Side-chain chemistry at a binder's interface with an archaeal DUF2007 protein

The chosen site on this archaeal DUF2007 domain-containing protein mixes charged helices, exposed strand backbone and hydrophobic side chains. A binder must cover the greasy surface without leaving nearby polar groups stripped of water and unpartnered. All structures and effects described here come from computation, not experiment.

Target sequence: MRRIGGGGSTPSISIGGRPPRSRRGDSSAMEVILFVERASADKLKEILLKDDLVSRANVLFKDAKPLEKEGYYVRILGSEEQCRKALELARDLAEEVSGEERERVLKLLRSEDEEMLSGFSGVFQ

Starting sequence of the 91-residue, three-helix minibinder: QFLIFLMYLRSKRHLKEKIKKARKELRKNGSPKEQFEEVIRYLIQFMRRAKEVLKDEKYAKYRKKALKDKKEMKKLFKEFMKEFKKAKKKQ

Backbone model:
């Protein structure tokens, strides 16, 4: 911990699809992004949904066409155990997305999430 | 495909579970920020799944159920928001 107290930078949290960050023990959410080619996407969906542990995580398939790729990005949001198991199950079907590509995918999802919440906006008034 | 409907059903269940957990945590800690963010992510997931079901003619027979479920989840989320706002005021 570099800074004491909560001064300095504000944690970037929370608006519609913002990536979680603070971390705390195993109960904190983790967020993994995968890419799966279209030919393998249905198989990956079945494998993840059939697994007792991973199916309890938040799993989203997003068509990758807006980023000009053929296939799906898959966001898995869950415990460390759930995310690790999802990576194991997906090993031969999909690749983990990291770095700048991960950030572009998260930005896209956040934008779509905000639009969706805007349509649900009566709830926030 | 029936897989979309299964993912929809799971997203509904998970949203209910996350709201229940978040309400319990708000009573314990009174520090709502992380709980709010988690509930919002699962609400968005549920809404995306519901949209897929409502758009797809293969699932037309579930359309009435999906609309009813959206109303139910909106009610639960409103109840959570009342508790969240109270907890936030204490901070």
């Amino acid at each position: 911990m570099r800074r004491i107290g909560g001064g300095g930078s504000t944690p970037s949290i929370s608006i519609g699809g913002r990536p979680p960050r603070s971390r705390r023990g195993d109960s904190s959410a983790m967020e993994v992004i995968l890419f799966v080619e279209r030919a393998s996407a249905d198989k990956l969906k079945e494998i993840l949904l059939k697994d007792d542990l991973v199916s309890r995580a938040n799993v989203l398939f997003k068509d990758a066409k807006p980023l000009e790729k053929e296939g799906y990005y898959v966001r898995i949001l869950g415990s460390e155990e759930q995310c690790r198991k999802a990576l194991e199950l997906a090993r031969d079907l999909a690749e983990e997305v990291s770095g700048e590509e991960r950030e572009r995918v998260l930005k896209l999802l956040r934008s779509e999430d905000e639009e969706m919440l805007s349509g649900f906006s009566g709830v926030f008034q | 495909q029936f897989l979309i409907f299964l993912m929809y059903l799971r997203s509904k269940r998970h949203l209910k579970e996350k709201i229940k957990k978040a309400r319990k945590e708000l009573r314990k800690n009174g520090s709502p920020k992380e709980q709010f963010e988690e509930v919002i992510r699962y609400l968005i997931q549920f809404m995306r799944r519901a949209k897929e079901v409502l758009k797809d003619e293969k699932y037309a027979k579930y359309r009435k159920k999906a609309l009813k479920d959206k109303k139910e989840m909106k009610k639960l989320f409103k109840e959570f928001m009342k508790e969240f706002k109270k907890a936030k005021k204490k901070q």

Every mutation is made in the binder and compared with the reference, the best design so far.

Step 1. Glutamine 45 to glutamate appears, in the prediction, to impair binding severely. Gln45, on the second helix, rests against target Asn58 and hydrogen-bonds to the backbone of target Val59. Glutamate has a similar shape but is charged and cannot donate a hydrogen bond, which may explain why no reliable complex emerges.

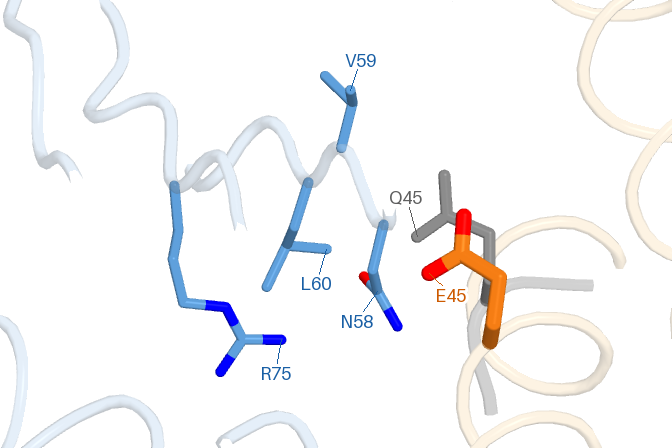
Glutamine 45 to glutamate near target Asn58, Val59 and Leu60, with the old side chain gray, the new one orange and target residues blue. Each close-up shows one of several predicted models, with close polar atoms joined by dashes; the text follows the consensus of the predictions, so the two can differ.

Step 2. As for leucine 6 to arginine with isoleucine 40 to lysine, predicted binding ends up about as before. The binder shifts, but position 6 makes no lasting contact in either form. Lys40 lies against target Phe124 as isoleucine did, presumably through its aliphatic stem.

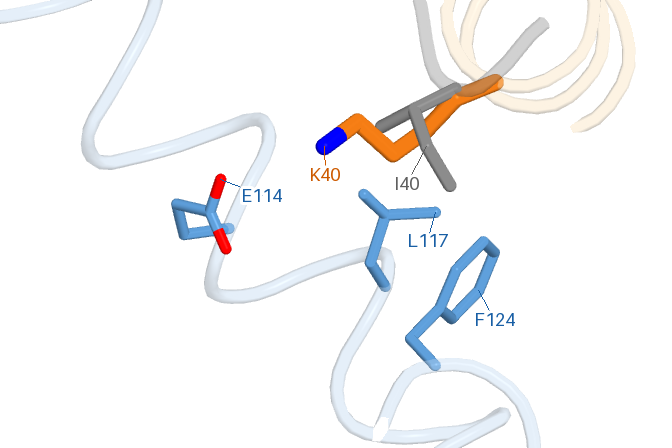
Isoleucine 40 to lysine near target Leu117 and Phe124.

Step 3. Should arginine 41 to phenylalanine be adopted, the target is expected to be held about equally tightly. The ring keeps arginine's contact with target Leu77 and adds target Asn58 and the stretch from Gly17 to Pro20. That stretch looks flexible, so covering it may be worth little.

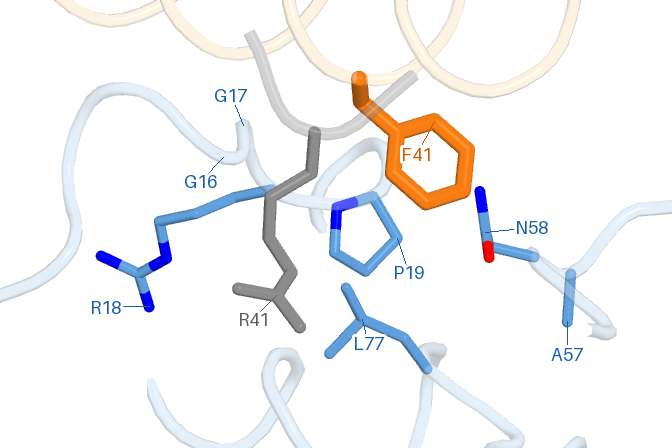
Arginine 41 to phenylalanine near target Gly17, Pro19, Asn58 and Leu77.

Step 4. Lysine 33 to glutamate is evaluated with methionine 81 to lysine, and the result is modelled as about as tight a binder as the reference. Both positions are peripheral: Glu33 grazes target Gly5, and position 81 trades a glancing contact with target Val123 for others with Phe124 and Gln125. The binder moves, and its Ile40 leaves target Phe124.

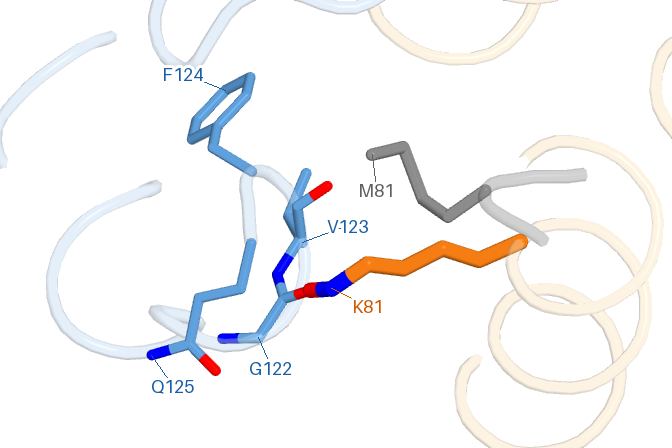
Methionine 81 to lysine near target Val123, Phe124 and Gln125.

Step 5. Lysine 70 to glutamine with methionine 81 to lysine appears to have no real effect on computed binding. Position 70 has no persistent partner before or after, and Lys81 only brushes target Ser121.

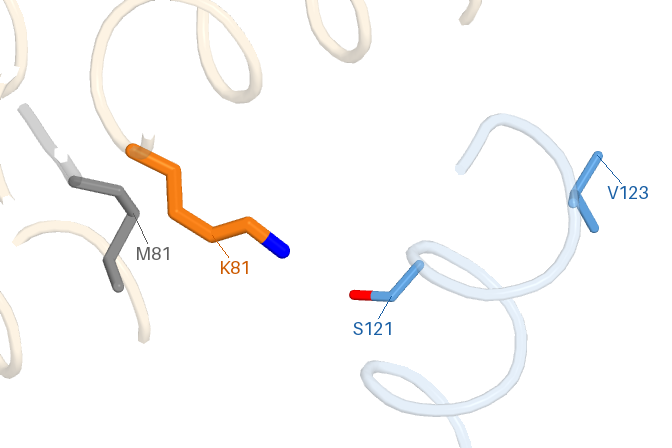
Methionine 81 to lysine near target Ser121 and Val123.

Step 6. With isoleucine 44 to valine and arginine 48 to serine, the binder is predicted to end up binding worse. Ile44 sits against target Asp113 and Leu117, while Arg48 lies along target Leu60 and Met116 and forms salt bridges with Glu112 and Asp113. Serine has neither the reach nor the charge for this, a plausible cause of the now uncertain placement, although the mutations are not separated.

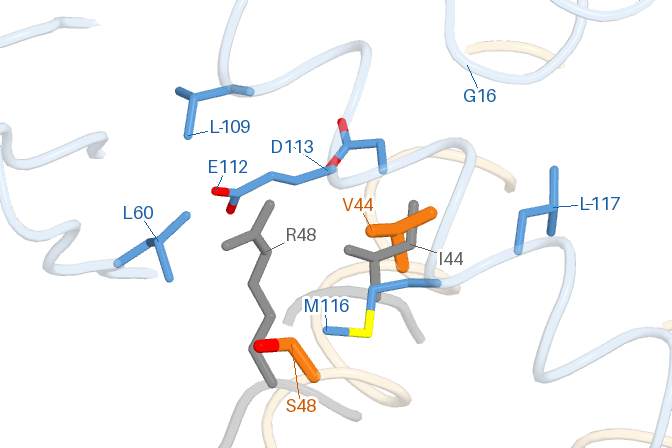
Arginine 48 to serine and isoleucine 44 to valine near target Glu112, Asp113 and Leu117.

Step 7. Should arginine 48 to leucine be adopted, the predicted hold on the target is weaker. No dependable complex is found. Leucine offers hydrophobic surface but cannot pair with target Glu112 and Asp113, suggesting that packing alone is insufficient here.

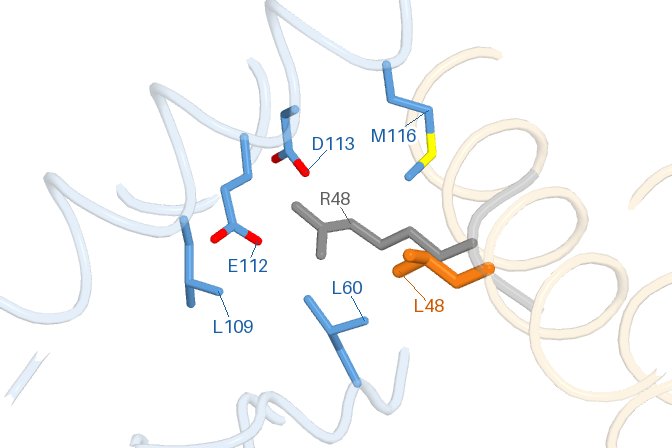
Arginine 48 to leucine near target Leu60, Glu112 and Asp113.

Step 8. Arginine 10 to alanine, combined with methionine 47 to glutamine, gives a looser predicted binder. Arg10 covers target Leu49 and hydrogen-bonds to its backbone and to Ser55; Met47 nestles against target Met116 and Phe120. Either the truncation or an amide on that hydrophobic patch could account for the poorly defined complex.

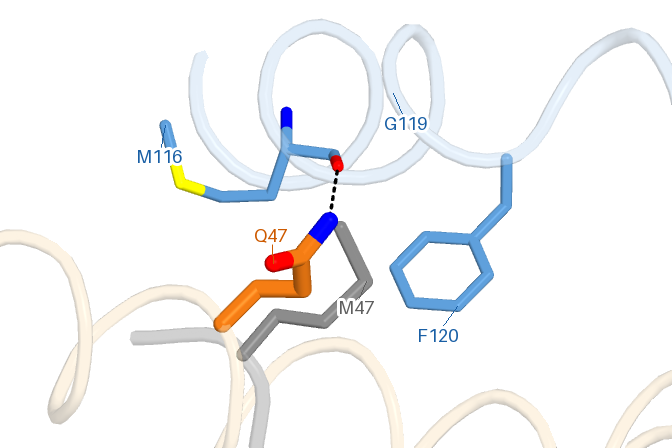
Methionine 47 to glutamine near target Met116 and Phe120.

Step 9. Leucine 3 to alanine with arginine 41 to lysine appears to impair modelled binding. Leu3 lies across target Lys45, Glu46 and Leu49, a surface that alanine is probably too short to cover. Arg41 touches target Leu77, but without a credible new complex the lysine's part is unknown.

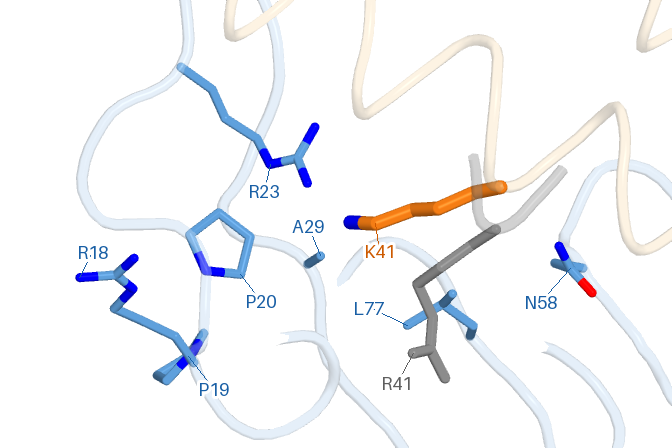
Arginine 41 to lysine near target Pro19, Asn58 and Leu77.

Step 10. As for leucine 3 to glutamate with arginine 41 to isoleucine, computed binding ends up worse. The placement is unreliable, but glutamate would bring like charge near target Glu46. Since position 41 tolerates phenylalanine, suspicion leans towards position 3, without proof.

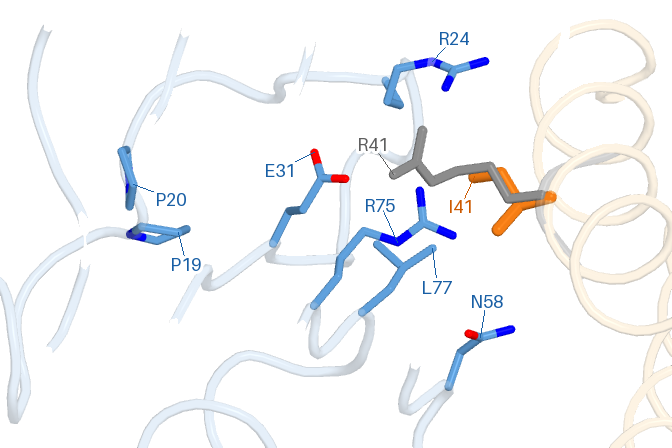
Arginine 41 to isoleucine near target Asn58, Arg75 and Leu77.

Step 11. Should leucine 3 to glutamine and isoleucine 44 to methionine be adopted, the target is expected to be held more weakly. Glutamine makes a hydrophobic contact polar, and methionine may fit poorly against target Asp113 and Leu117. No clear arrangement emerges to distinguish these explanations.

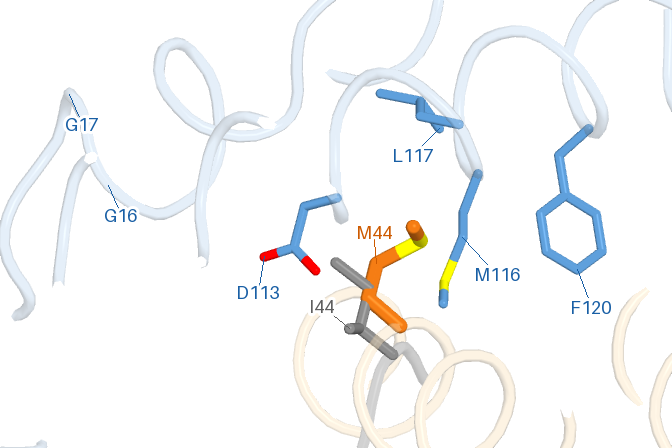
Isoleucine 44 to methionine near target Asp113, Met116 and Leu117.

Step 12. Tyrosine 42 to phenylalanine yields a predicted binder about as tight as the reference. Tyr42 only skims target Arg56, Ala57 and Asn58. Without the hydroxyl, the ring settles against Asn58 as the binder shifts, to no evident advantage.

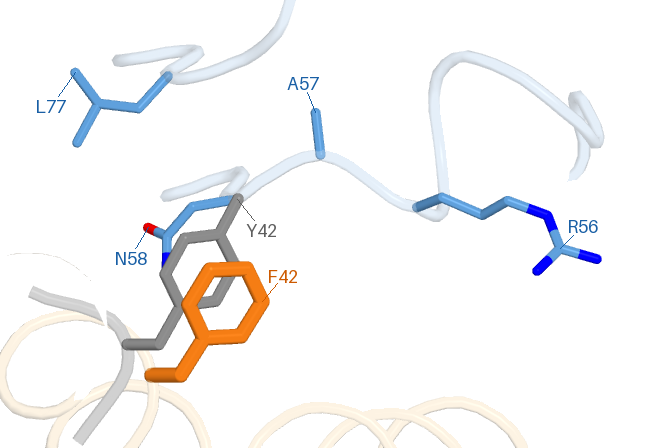
Tyrosine 42 to phenylalanine near target Arg56, Ala57 and Asn58.

Step 13. Histidine 14 to asparagine with isoleucine 44 to valine appears to improve predicted binding. Asn14 keeps histidine's contact with target Arg56 and adds a hydrogen bond to the backbone of target Ser55. Val44 retains target Asp113 and Leu117 and gains Met116. The binder repositions, bringing its Leu6 onto target Leu49, while its Arg49 loses a bond to the backbone of target Val59. Neither mutation can be credited alone, and both enter the new reference.

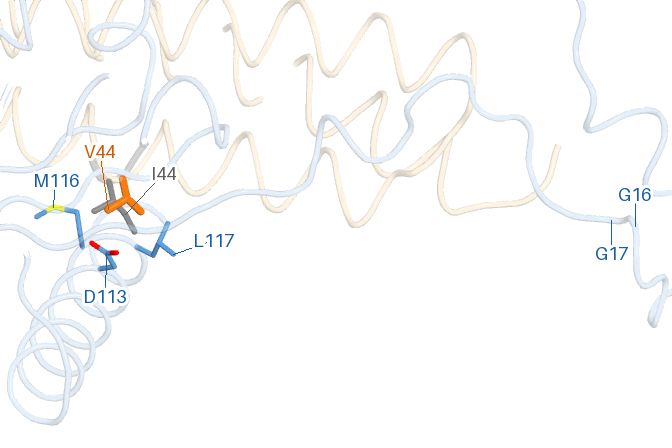
Isoleucine 44 to valine near target Asp113, Met116 and Leu117.

Step 14. With glutamate 17 to lysine and glutamine 45 to arginine, modelled binding ends up far worse. Glu17 forms a salt bridge with target Arg56, which lysine would repel, and arginine may be too long for the place of Gln45 beside target Val59. Both explanations remain tentative, as the complex is unresolved.

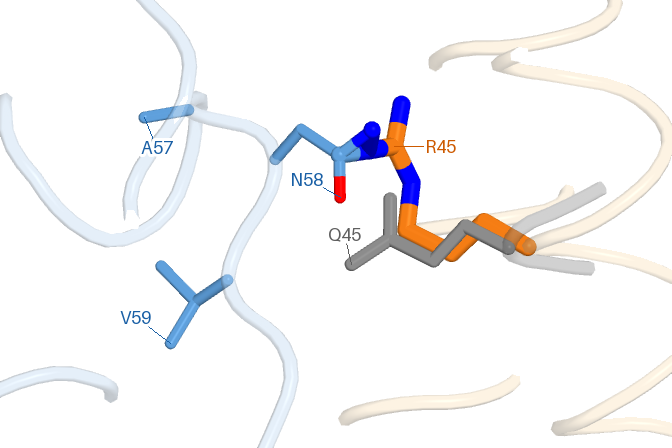
Glutamine 45 to arginine near target Ala57, Asn58 and Val59.

Step 15. Should glutamate 17 to arginine be adopted, the computed hold on the target is much weaker. The salt bridge with target Arg56 gives way to two positive charges close together, and binder Arg13 and Tyr42 lose contacts with target Arg56 and Ala57, respectively. This single mutation points to the importance of the charge pairing.

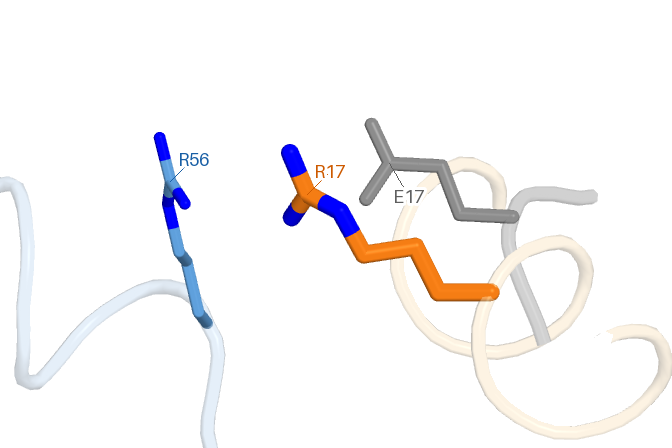
Glutamate 17 to arginine beside target Arg56.

Step 16. Leucine 6 to arginine, evaluated alone, gives a tighter predicted binder. Arg6 preserves the contact with target Leu49 and adds a salt bridge to target Glu46, apparently outweighing the backbone hydrogen bonds lost by binder Arg10 and Arg13. In step 2 it had no partner, so the repositioning in step 13 may have brought Glu46 within reach. This design becomes the reference.

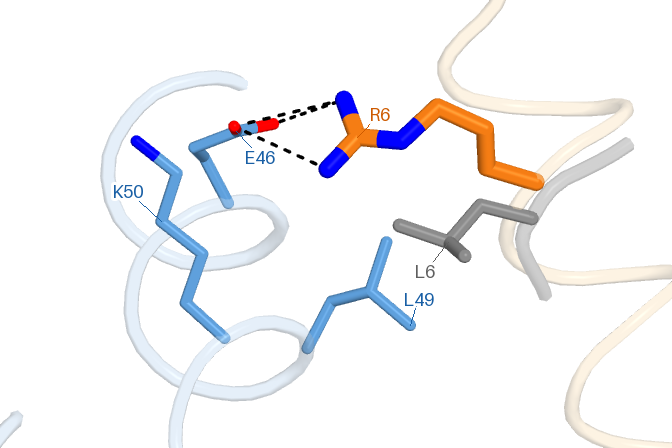
Leucine 6 to arginine near target Glu46, Leu49 and Lys50.

Step 17. Leucine 3 to tyrosine with arginine 48 to lysine appears to impair computed binding greatly, leaving no trustworthy complex. Tyrosine may crowd target Asp42 and Lys45, where Leu3 now rests. Lysine keeps the charge of Arg48 but may be unable to engage target Glu112, Asp113 and the backbone of Leu109 at once. Either could be responsible.

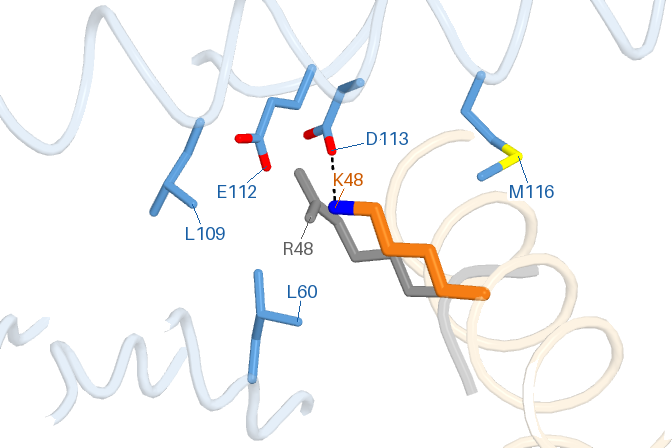
Arginine 48 to lysine near target Leu109, Glu112 and Asp113.

Step 18. As for asparagine 14 to serine with phenylalanine 36 to asparagine, predicted binding ends up much worse. Ser14 retains neither the bond to the backbone of target Ser55 nor the contact with Arg56, and Asn36 leaves target Ile13. The binder shifts and its Arg6 parts from target Glu46, so the loss probably extends beyond the mutated positions.

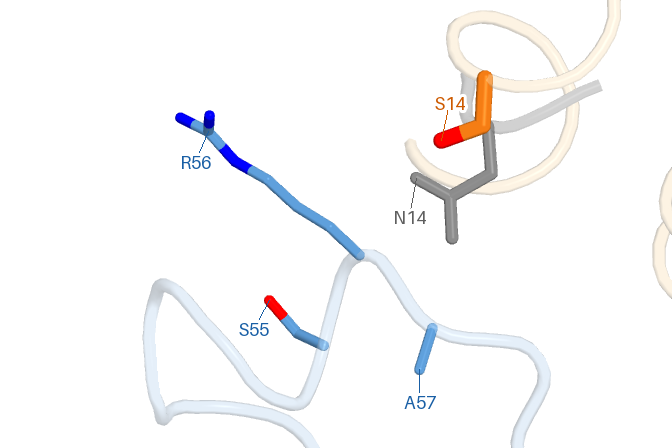
Asparagine 14 to serine near target Ser55, Arg56 and Ala57.

Step 19. Should tyrosine 42 to phenylalanine and methionine 81 to lysine be adopted, the target is expected to be held more tightly. Phe42 stays against target Ala57 and Asn58 but surrenders tyrosine's hydrogen bonds to the backbone of Arg56 and Asn58. Lys81 bonds to the backbone of target Val123, where methionine had no stable contact. Both mutations featured in neutral steps earlier, so the gain may depend on their pairing or on the altered reference. Both are kept.

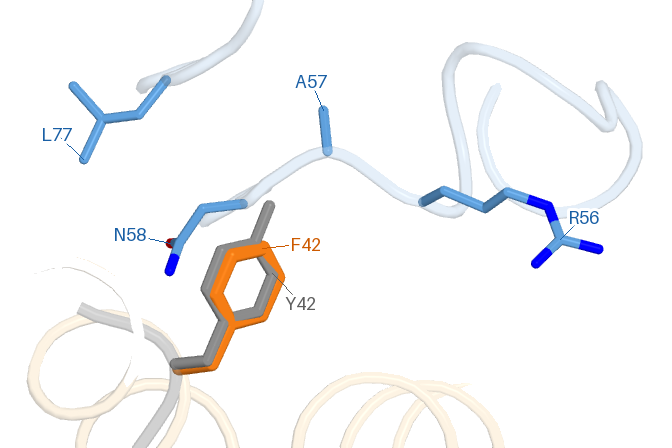
Tyrosine 42 to phenylalanine near target Arg56, Ala57 and Asn58.

The best design overall carries Arg6, Asn14, Phe42, Val44 and Lys81, and is predicted to bind far better than the start, with a well-defined interface.

Final sequence: QFLIFRMYLRSKRNLKEKIKKARKELRKNGSPKEQFEEVIRFLVQFMRRAKEVLKDEKYAKYRKKALKDKKEMKKLFKEFKKEFKKAKKKQ

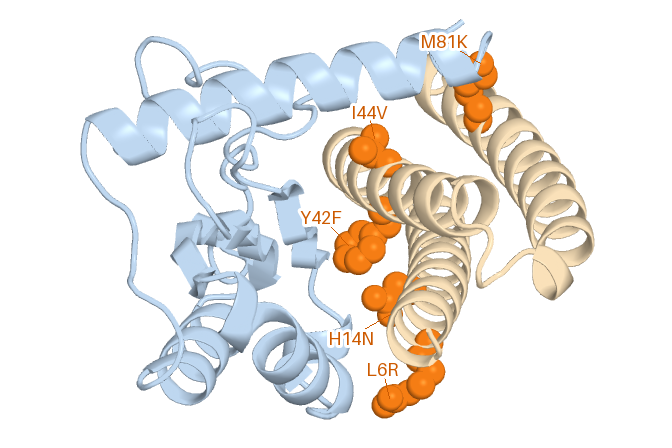
The final complex, with the target pale blue, the binder pale orange and the side chains that differ from the start as orange spheres.

The predictions favor a binder that meets this target's polar groups precisely. Single mutations give the firmest support to Gln45 at the backbone of target Val59, Arg48 against target Glu112 and Asp113, Glu17 opposite target Arg56 and, where it can reach, Arg6 at target Glu46. Paired mutations suggest, less certainly, a medium-sized hydrophobic residue at binder position 3, a long donor at 10, an amide at 14, a compact branched residue at 44, and methionine at 47 against target Met116 and Phe120. Phe42 and Lys81 are favored together in the final setting, while positions 33, 40, 41 and 70 tolerate some change. The modelling disfavors positive charge facing target Arg56, a charged replacement for binder Gln45, and loss of the arginine at binder position 48.